# Editing a helical minibinder against ribosomal RNA large subunit methyltransferase H

The target is bacterial ribosomal RNA large subunit methyltransferase H: MKLHVISVGRLREAYFKAACDEYASRIRHYLPLEELEVPSATGDIGNGSGHGALRVEGESILRQVPKSSKLIAMDVRGERFTSEQVSQLLQAEMSASTQHLVFAIGGAWGLSPQLLETANLRLSLSSMTFPHELARLVLLEQIYRALTIWRGLPYHK

The starting design is a minibinder of 63 residues: GSDASDELEDILERIKRDHEEKGKKIKRKAKSGKASKKELKKDLKVYEGLAKVILILAKAIKQ

Backbone model:
Amino acid sequence: MKLHVISVGRLREAYFKAACDEYASRIRHYLPLEELEVPSATGDIGNGSGHGALRVEGESILRQVPKSSKLIAMDVRGERFTSEQVSQLLQAEMSASTQHLVFAIGGAWGLSPQLLETANLRLSLSSMTFPHELARLVLLEQIYRALTIWRGLPYHK
Amino acid sequence: GSDASDELEDILERIKRDHEEKGKKIKRKAKSGKASKKELKKDLKVYEGLAKVILILAKAIKQ
Repeated sequence: MKLHVISVGRLREAYFKAACDEYASRIRHYLPLEELEVPSATGDIGNGSGHGALRVEGESILRQVPKSSKLIAMDVRGERFTSEQVSQLLQAEMSASTQHLVFAIGGAWGLSPQLLETANLRLSLSSMTFPHELARLVLLEQIYRALTIWRGLPYHK
Repeated sequence: GSDASDELEDILERIKRDHEEKGKKIKRKAKSGKASKKELKKDLKVYEGLAKVILILAKAIKQ
């Protein structure tokens, strides 16, 4: 099984990039991981362009989703999972011979309705809304934590 | 509780633990003399990055 994290926008701050790269490196000891960034469609012009940006971003993400993927939309309104439940999710998909497990993280406007309807699961790791860079870091830490639970390592506690 | 503040505090404590373990690992590598200067510089960048993320997350919790 190959993991994919597809995010809208790039990590602007070097400290977010350094922290995310650390957890991505840990994940890659257990499973192949591909990280992709799609362009943010948010312009610097005006606040009225949110609907167009959201649709364009959603289409960009969906174009990057491999055929025969399980798509997980990261959404604060989605089903809230504990770290144990994230581990059970990863284990279930490995047992089902899933080729591609894809986590999508939206930009400033969240994820498009089309993407949310297409997703196999809408997942929440916290009831709080995070800035997108922090959401990416939290997701990567939680994926790593779920892999440590799967392997019986003493990281989760 | 189950409020959003408790969830963020749990995430913060996990990241704090990783930051502490990274610091211990850097100390052991430097003392052993086996790690290159490039490897230690990369490890220090991660250590400092986690420290900064901790401050940002802690500030978010208190607001």

Every structure here is a prediction, and every judgment about binding rests on those models, with nothing measured.

The binder lays two helices across the site. Along the first, Leu8 rests on target Met128 and Phe130, and Ile11 on target Val138. Polar contacts flank them: Glu7 pairs with target Arg80, while Asp18 forms a salt bridge with target Arg26 and hydrogen bonds with target Tyr23 and Tyr155. On the second helix, Leu50 meets target Ala19 and Tyr23, and Lys52, Val53 and Ile56 cover a hydrophobic patch formed by target Tyr15, Phe16 and Leu137.

Each mutant is made from the running best, initially the starting design, and compared with it. Residues belong to the binder unless marked as the target's.

## Lys22 to Tyr, Leu50 to Trp and Ile56 to Trp

This mutant is predicted to impair binding severely, and it has no reliable placement on the target. Tyrosine removes the charge that paired Lys22 with target Glu22. The tryptophans may also be too bulky for positions that already sit against the target's aromatic rings, though the effects cannot be separated.

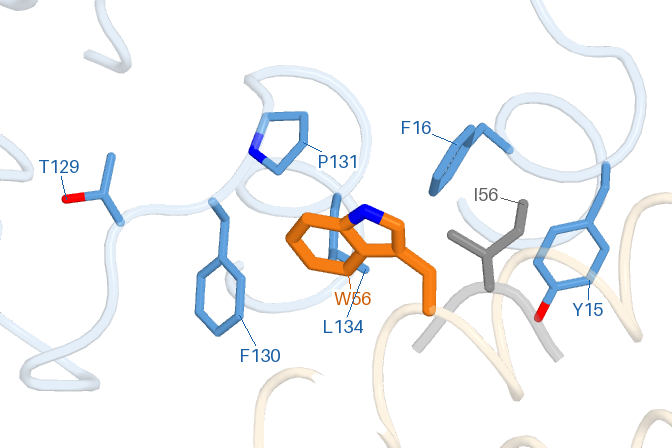
Ile56 to Trp near target Tyr15 and Phe16, with the old side chain gray, the new one orange and target residues blue. In every panel, a dashed line is a polar contact in that particular model; only those that persist from model to model count as bonds in the text.

## Ile11 to Leu, Leu50 to Glu and Lys52 to Arg

These edits are expected to hurt badly, leaving the docking uncertain. The changes at 11 and 52 are conservative, so suspicion falls on Glu50, which brings a carboxylate to where leucine lay against target Ala19 and Tyr23.

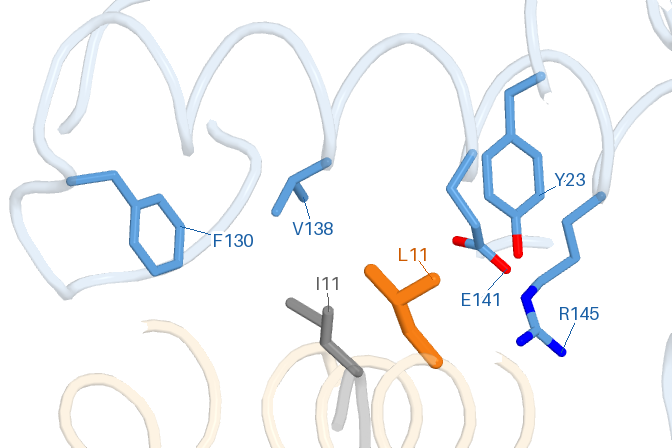
Ile11 to Leu, with target Val138, Glu141 and Arg145.

## Arg14 to Asp, Val46 to Pro and Leu57 to Ile

The combination is predicted to impair binding greatly, and no trustworthy complex emerges. Val46 lay against target Glu22, and proline, lacking an amide hydrogen, may disrupt the second helix there. That could mask any benefit of removing the repulsion between Arg14 and target Arg145.

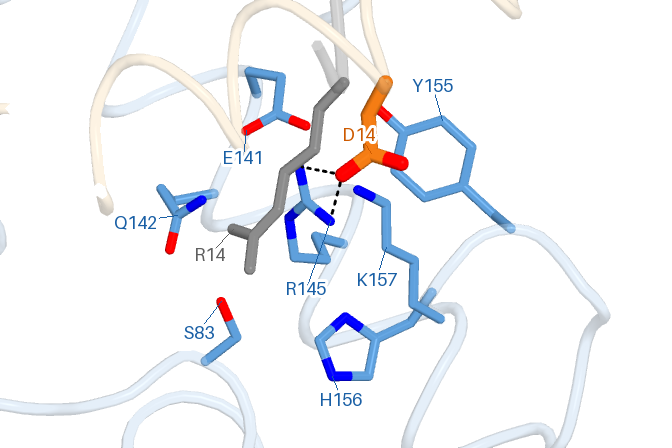
Arg14 to Asp, near target Glu141, Arg145 and Tyr155.

## Ala4 to Ile, Val46 to Lys and Leu50 to Met

This set is expected to hurt. Ile4 finds target Leu125, but position 46 moves from target Glu22 to target Ala18, and Met50 keeps target Ala19 while losing target Tyr23. Glu7 exchanges its salt bridge for a hydrogen bond to target Ser83, and Leu8 leaves target Met128. The binder seems to shift as a whole, at a cost the new contacts do not repay.

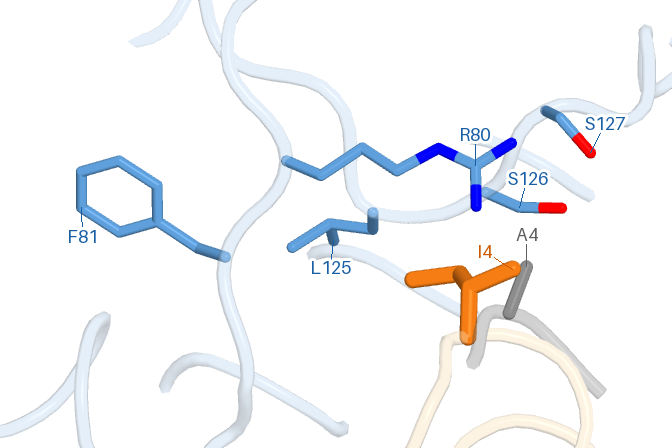
Ala4 to Ile near target Leu125 and Ser127, with the old binder laid onto the new pose.

## Ile15 to Met

This edit alone is predicted to impair binding sharply. Ile15 only grazes target Tyr23, so its contacts do not explain why the mutant cannot be placed reliably. The branched side chain may matter to the binder's own packing.

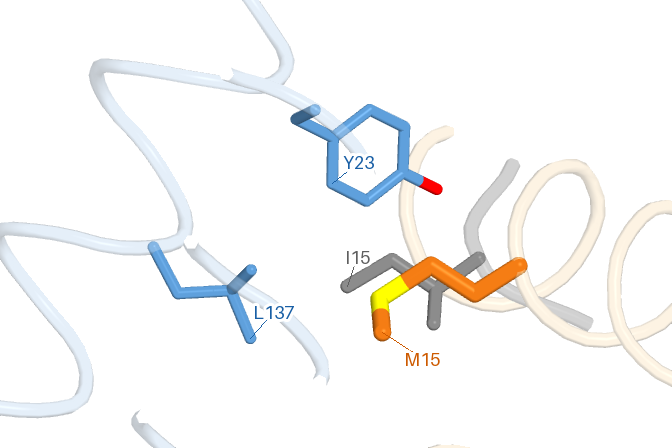
Ile15 to Met, with target Tyr23 and Leu137.

## Glu7 to Lys, Arg14 to Met and Arg17 to Glu

Together these are expected to hurt, and the binding mode becomes unclear. Lys7 puts a positive charge where glutamate paired with target Arg80, a plausible penalty. Losing the arginine that lay along target Arg145, or reversing the charge at the peripheral position 17, could also contribute.

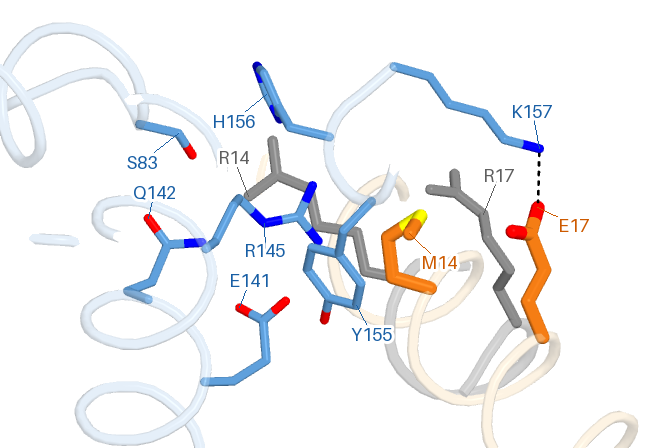
Arg14 to Met and Arg17 to Glu, near target Arg145, Tyr155 and Lys157.

## Arg14 to Lys, Ile15 to Ala and Arg17 to His

Binding is predicted to be heavily impaired, with no dependable structure to inspect. Lysine preserves the charge at 14, and the other positions had only glancing contacts. The result fits a need for isoleucine at 15, as the methionine mutant suggests, but does not isolate it.

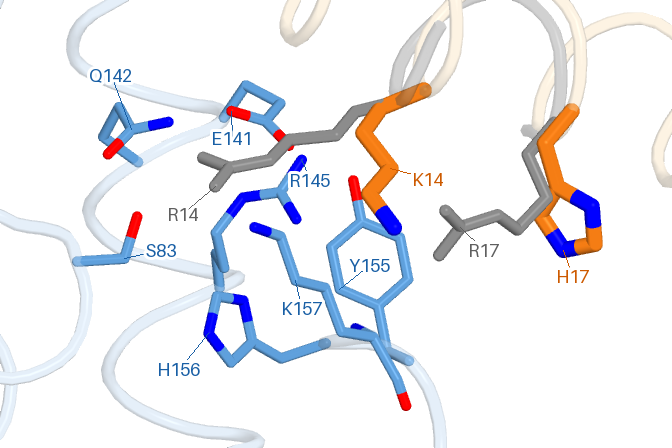
Arg14 to Lys and Arg17 to His, beside target Arg145, Tyr155 and Lys157.

## Glu7 to Ser, Asp18 to Tyr and Lys52 to Leu

This mutant is expected to hurt a great deal, and its orientation is unresolved. It removes the carboxylates that paired with target Arg80 and Arg26. Asp18 looks especially hard to replace, since a large neutral ring is unlikely to reproduce its hydrogen bonds to target Tyr23 and Tyr155.

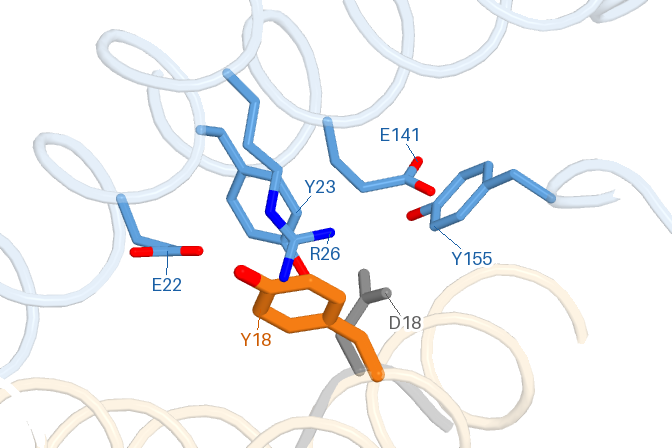
Asp18 to Tyr near target Tyr23, Arg26 and Tyr155, with the mutant laid onto the earlier design's pose.

## Asp10 to Glu

Lengthening this side chain is predicted to impair binding. Asp10 has no consistent partner on the target in the starting design, and the mutant's placement is uncertain, so the contacts offer no explanation.

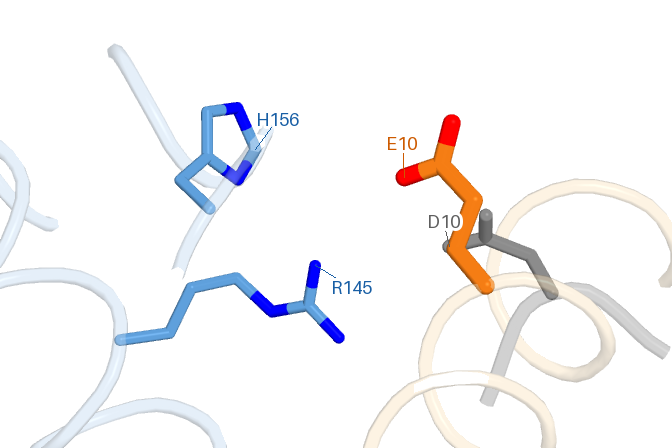
Asp10 to Glu, with target Arg145 and His156.

## Leu8 to Tyr

Tyrosine here is expected to hurt. It keeps leucine's contact with target Met128 but loses target Phe130, and Leu50 leaves target Ala19. Arg14 gains a salt bridge to target Glu141 and Leu57 reaches target Leu134, apparently without making up the difference. A compact aliphatic side chain may fit target Phe130 better.

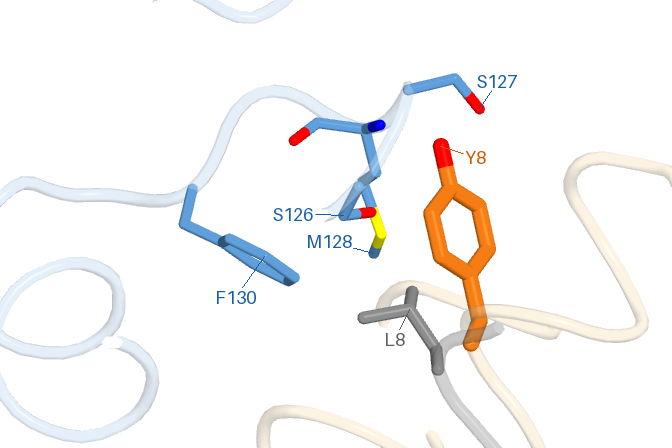
Leu8 to Tyr, beside target Met128 and Phe130.

## Arg14 to Glu, Asp18 to Trp and Leu57 to Trp

These edits are predicted to impair binding severely, and the model settles on no convincing arrangement. As with Tyr18, an aromatic ring replaces the carboxylate at the center of a polar network. Glu14 might also repel target Glu141, and Trp57 might crowd target Phe130 and Leu134.

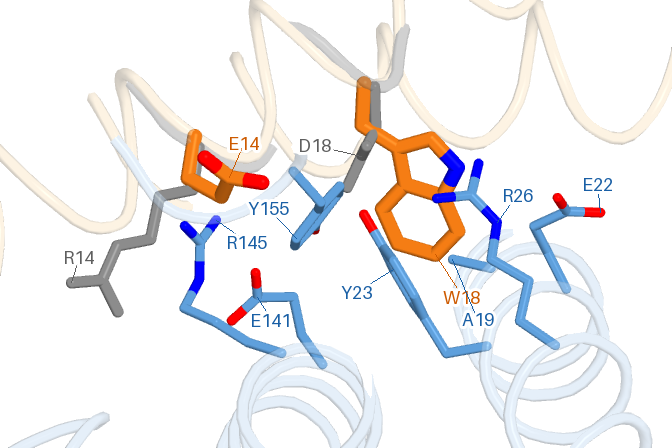
Asp18 to Trp and Arg14 to Glu near target Tyr23, Arg26 and Arg145, with the mutant laid onto the earlier design's pose.

## Ser5 to Asp, Gly49 to Ala and Val53 to Ile

These edits are predicted to improve binding, and the mutant replaces the starting design as the running best. Gly49 hardly reached target Tyr15, whereas alanine rests against it. Ile53 reaches the same tyrosine while keeping valine's contacts with target Phe16 and Leu137. Asp5, like serine, has no stable partner. Elsewhere, Ala4 gains target Ser127 and Leu50 loses target Ala19.

Small nonpolar additions probably fill the space around target Tyr15, and alanine should also favor the helix more than glycine does. No edit can be credited individually.

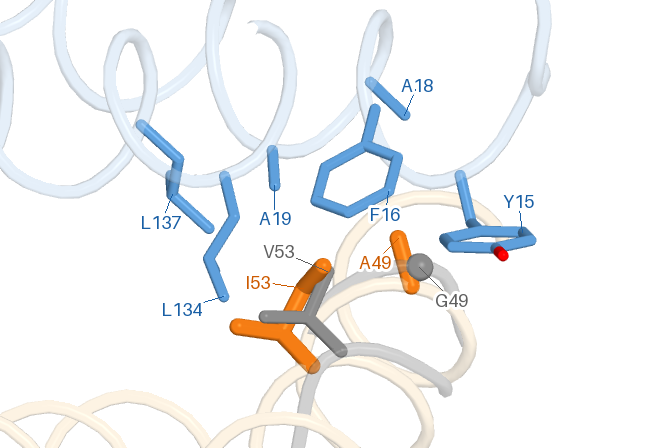
Val53 to Ile and Gly49 to Ala, with target Tyr15, Phe16 and Leu137.

## Asp3 to Trp, Val46 to His and Ile56 to Phe

This trio is expected to hurt greatly and gives no credible docking. Rings replace the branched side chains that met target Glu22 and Tyr15, and may fit those surfaces poorly. Asp3 only brushed target Arg80, so the part played by Trp3 is unclear.

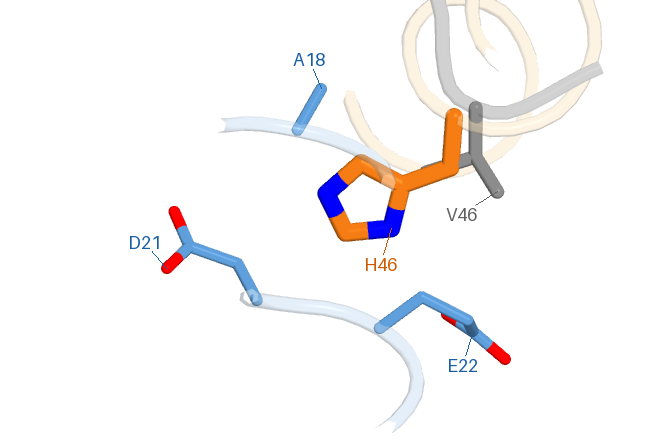
Val46 to His, near target Ala18, Asp21 and Glu22.

## Ile53 to Thr

On its own, threonine is predicted to impair binding drastically. Isoleucine spanned target Tyr15, Phe16 and Leu137, and the mutant has no well-defined position. Threonine is about the size of the valine that this site accepted earlier, so the likely problem is a hydroxyl in a hydrophobic patch.

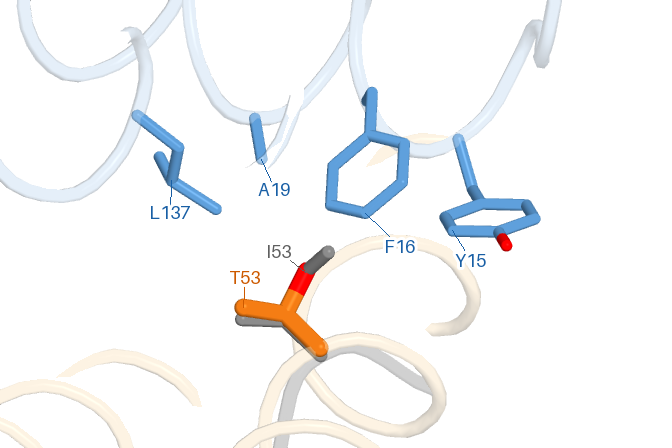
Ile53 to Thr, among target Tyr15, Phe16 and Leu137.

## Asp10 to Glu, in the design carrying Asp5, Ala49 and Ile53

Here the edit is expected to help, and it joins the running best. In this background Asp10 makes a backbone hydrogen bond with target Arg145, and the longer glutamate forms a salt bridge with that arginine. Arg14 pairs with target Glu141, giving up its contact with target His156 and its hydrogen bond to the backbone of target Tyr155.

The same edit is expected to hurt the starting design. Perhaps the intervening edits seat the helix so that glutamate can reach its partner.

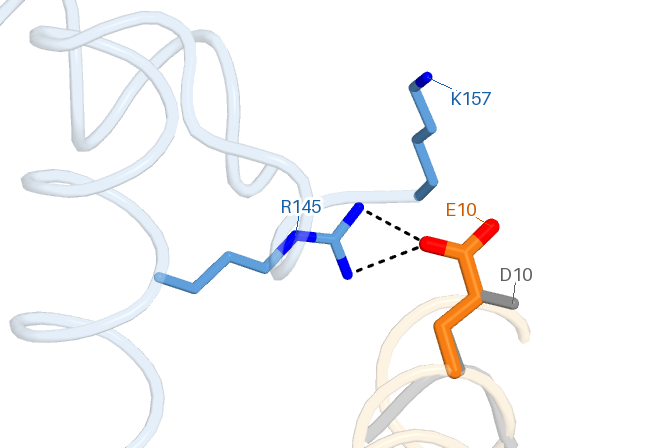
Asp10 to Glu, with target Arg145 and Lys157.

## Gly1 to His, Ala4 to Asp and Leu8 to Trp

The mutant is predicted to impair binding. His1 finds no lasting partner, but Asp4 gains a salt bridge to target Arg80 and a hydrogen bond to target Ser127. Trp8 keeps target Met128 and Phe130, adds target Val138 and hydrogen-bonds to target Ser126. These richer contacts do not explain the result, although tyrosine's outcome also suggests that large rings suit position 8 poorly.

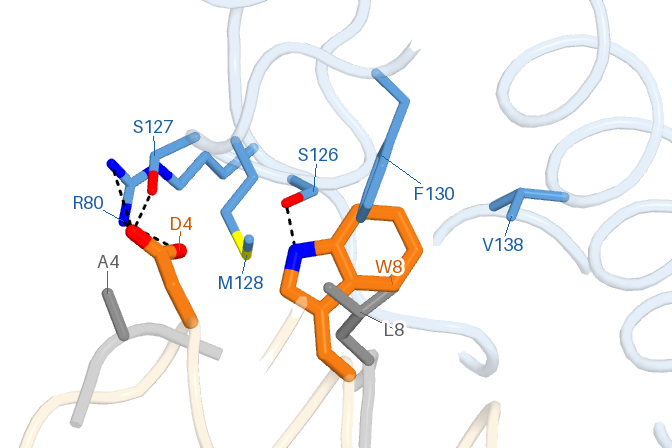
Leu8 to Trp and Ala4 to Asp, near target Arg80, Ser127, Met128 and Phe130.

## Lys45 to Leu, Ala49 to Gly and Leu55 to Ala

These changes are expected to hurt severely, leaving the complex poorly defined. Glycine removes the methyl group that met target Tyr15, consistent with a useful role for Ala49. However, Lys45 lay against target Ala18, and Leu55, with no regular target contact, may support the fold.

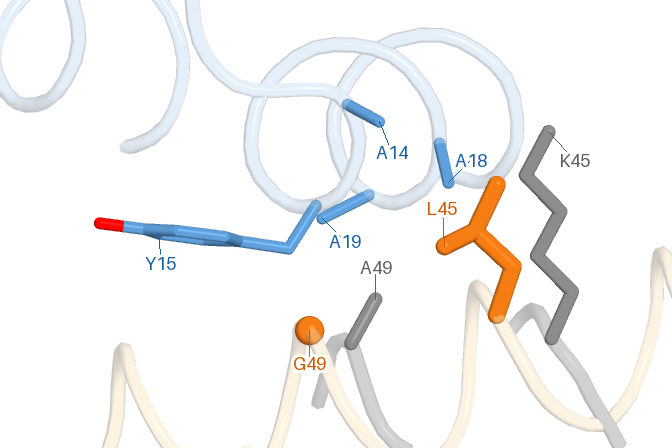
Ala49 to Gly and Lys45 to Leu, beside target Tyr15 and Ala18.

## Asp3 to Ser, Asp6 to Lys and Ile11 to Thr

This combination is predicted to improve binding and becomes the running best. Ile11, which by now lies against target Gln142, gives way to a threonine that hydrogen-bonds to it and touches target Glu141. Leu8 loses its contact with target Met128.

A small hydroxyl side chain plausibly suits this polar part of the target helix. Positions 3 and 6 have no persistent target contact before or after, but their edits reduce the negative charge near the binder's N terminus and may share the credit.

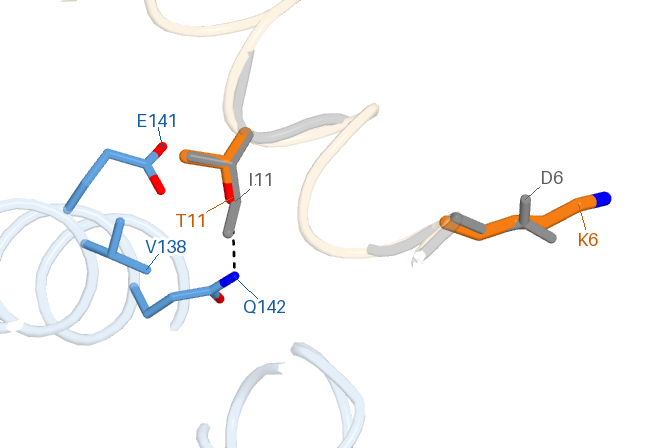
Ile11 to Thr and Asp6 to Lys, with target Val138, Glu141 and Gln142.

## Arg17 to Gln, Ala60 to Tyr and Ile61 to Tyr

This mutant is expected to hurt badly and is not kept. Where alanine only skimmed target Met128, Tyr60 covers target Met128, Phe130, Pro131 and Leu134, while Tyr61 has no settled contact. Asp5 and Glu7 gain salt bridges to target Arg80. However, Gln17 loses arginine's hydrogen bond to the backbone of target Lys157, and Arg14 loses its salt bridge to target Glu141. The added bulk may tilt the binder away from those polar contacts.

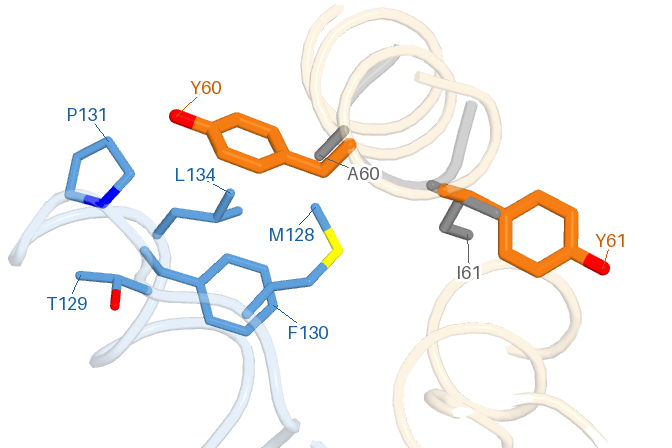
Ala60 to Tyr and Ile61 to Tyr, near target Met128, Phe130 and Leu134.

## The overall best design

The final running best is: GSSADKELEETLERIKRDHEEKGKKIKRKAKSGKASKKELKKDLKVYEALAKIILILAKAIKQ

It carries Asp3 to Ser, Ser5 to Asp, Asp6 to Lys, Asp10 to Glu, Ile11 to Thr, Gly49 to Ala and Val53 to Ile. Together they are predicted to improve binding greatly over the start, and the interface is modelled with confidence.

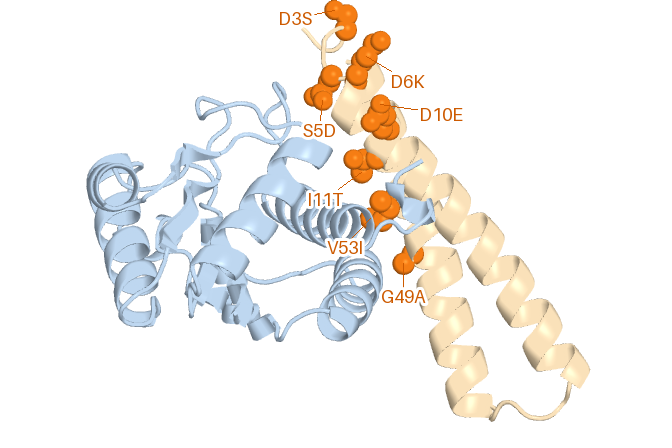
The final complex, with the target pale blue, the binder pale orange and side chains that differ from the start as orange spheres.

## What this target wants from a binder

On the second helix, the predictions favor modest aliphatic side chains around target Tyr15, Phe16 and Leu137. Ala49, Ile53 and Ile56 cover this patch with help from Lys52, and the clearest evidence for a nonpolar residue is at 53. Lys45, Val46 and Leu57 extend the surface to target Ala18, Glu22 and Leu134, respectively.

On the first helix, they favor Leu8 against target Phe130, with polar residues along the rest of the face. Glu7 hydrogen-bonds to target Ser83, Thr11 to target Gln142, and Arg17 to the backbone of target Lys157. Arg14 pairs with target Glu141, and Asp18 links target Tyr23, Arg26 and Tyr155. Glu10 is favored only in the later background, and its salt bridge is not among the final model's contacts.

The predictions disfavor tyrosine at 8, methionine at 15 and threonine at 53, each tested alone. Combined edits also argue, less directly, against proline within a helix, an acid at 50 and the loss of Asp18. Every mutant that adds a large aromatic side chain is expected to hurt, even when it gains contacts, so the models favor small adjustments that match the polarity of the target surface opposite.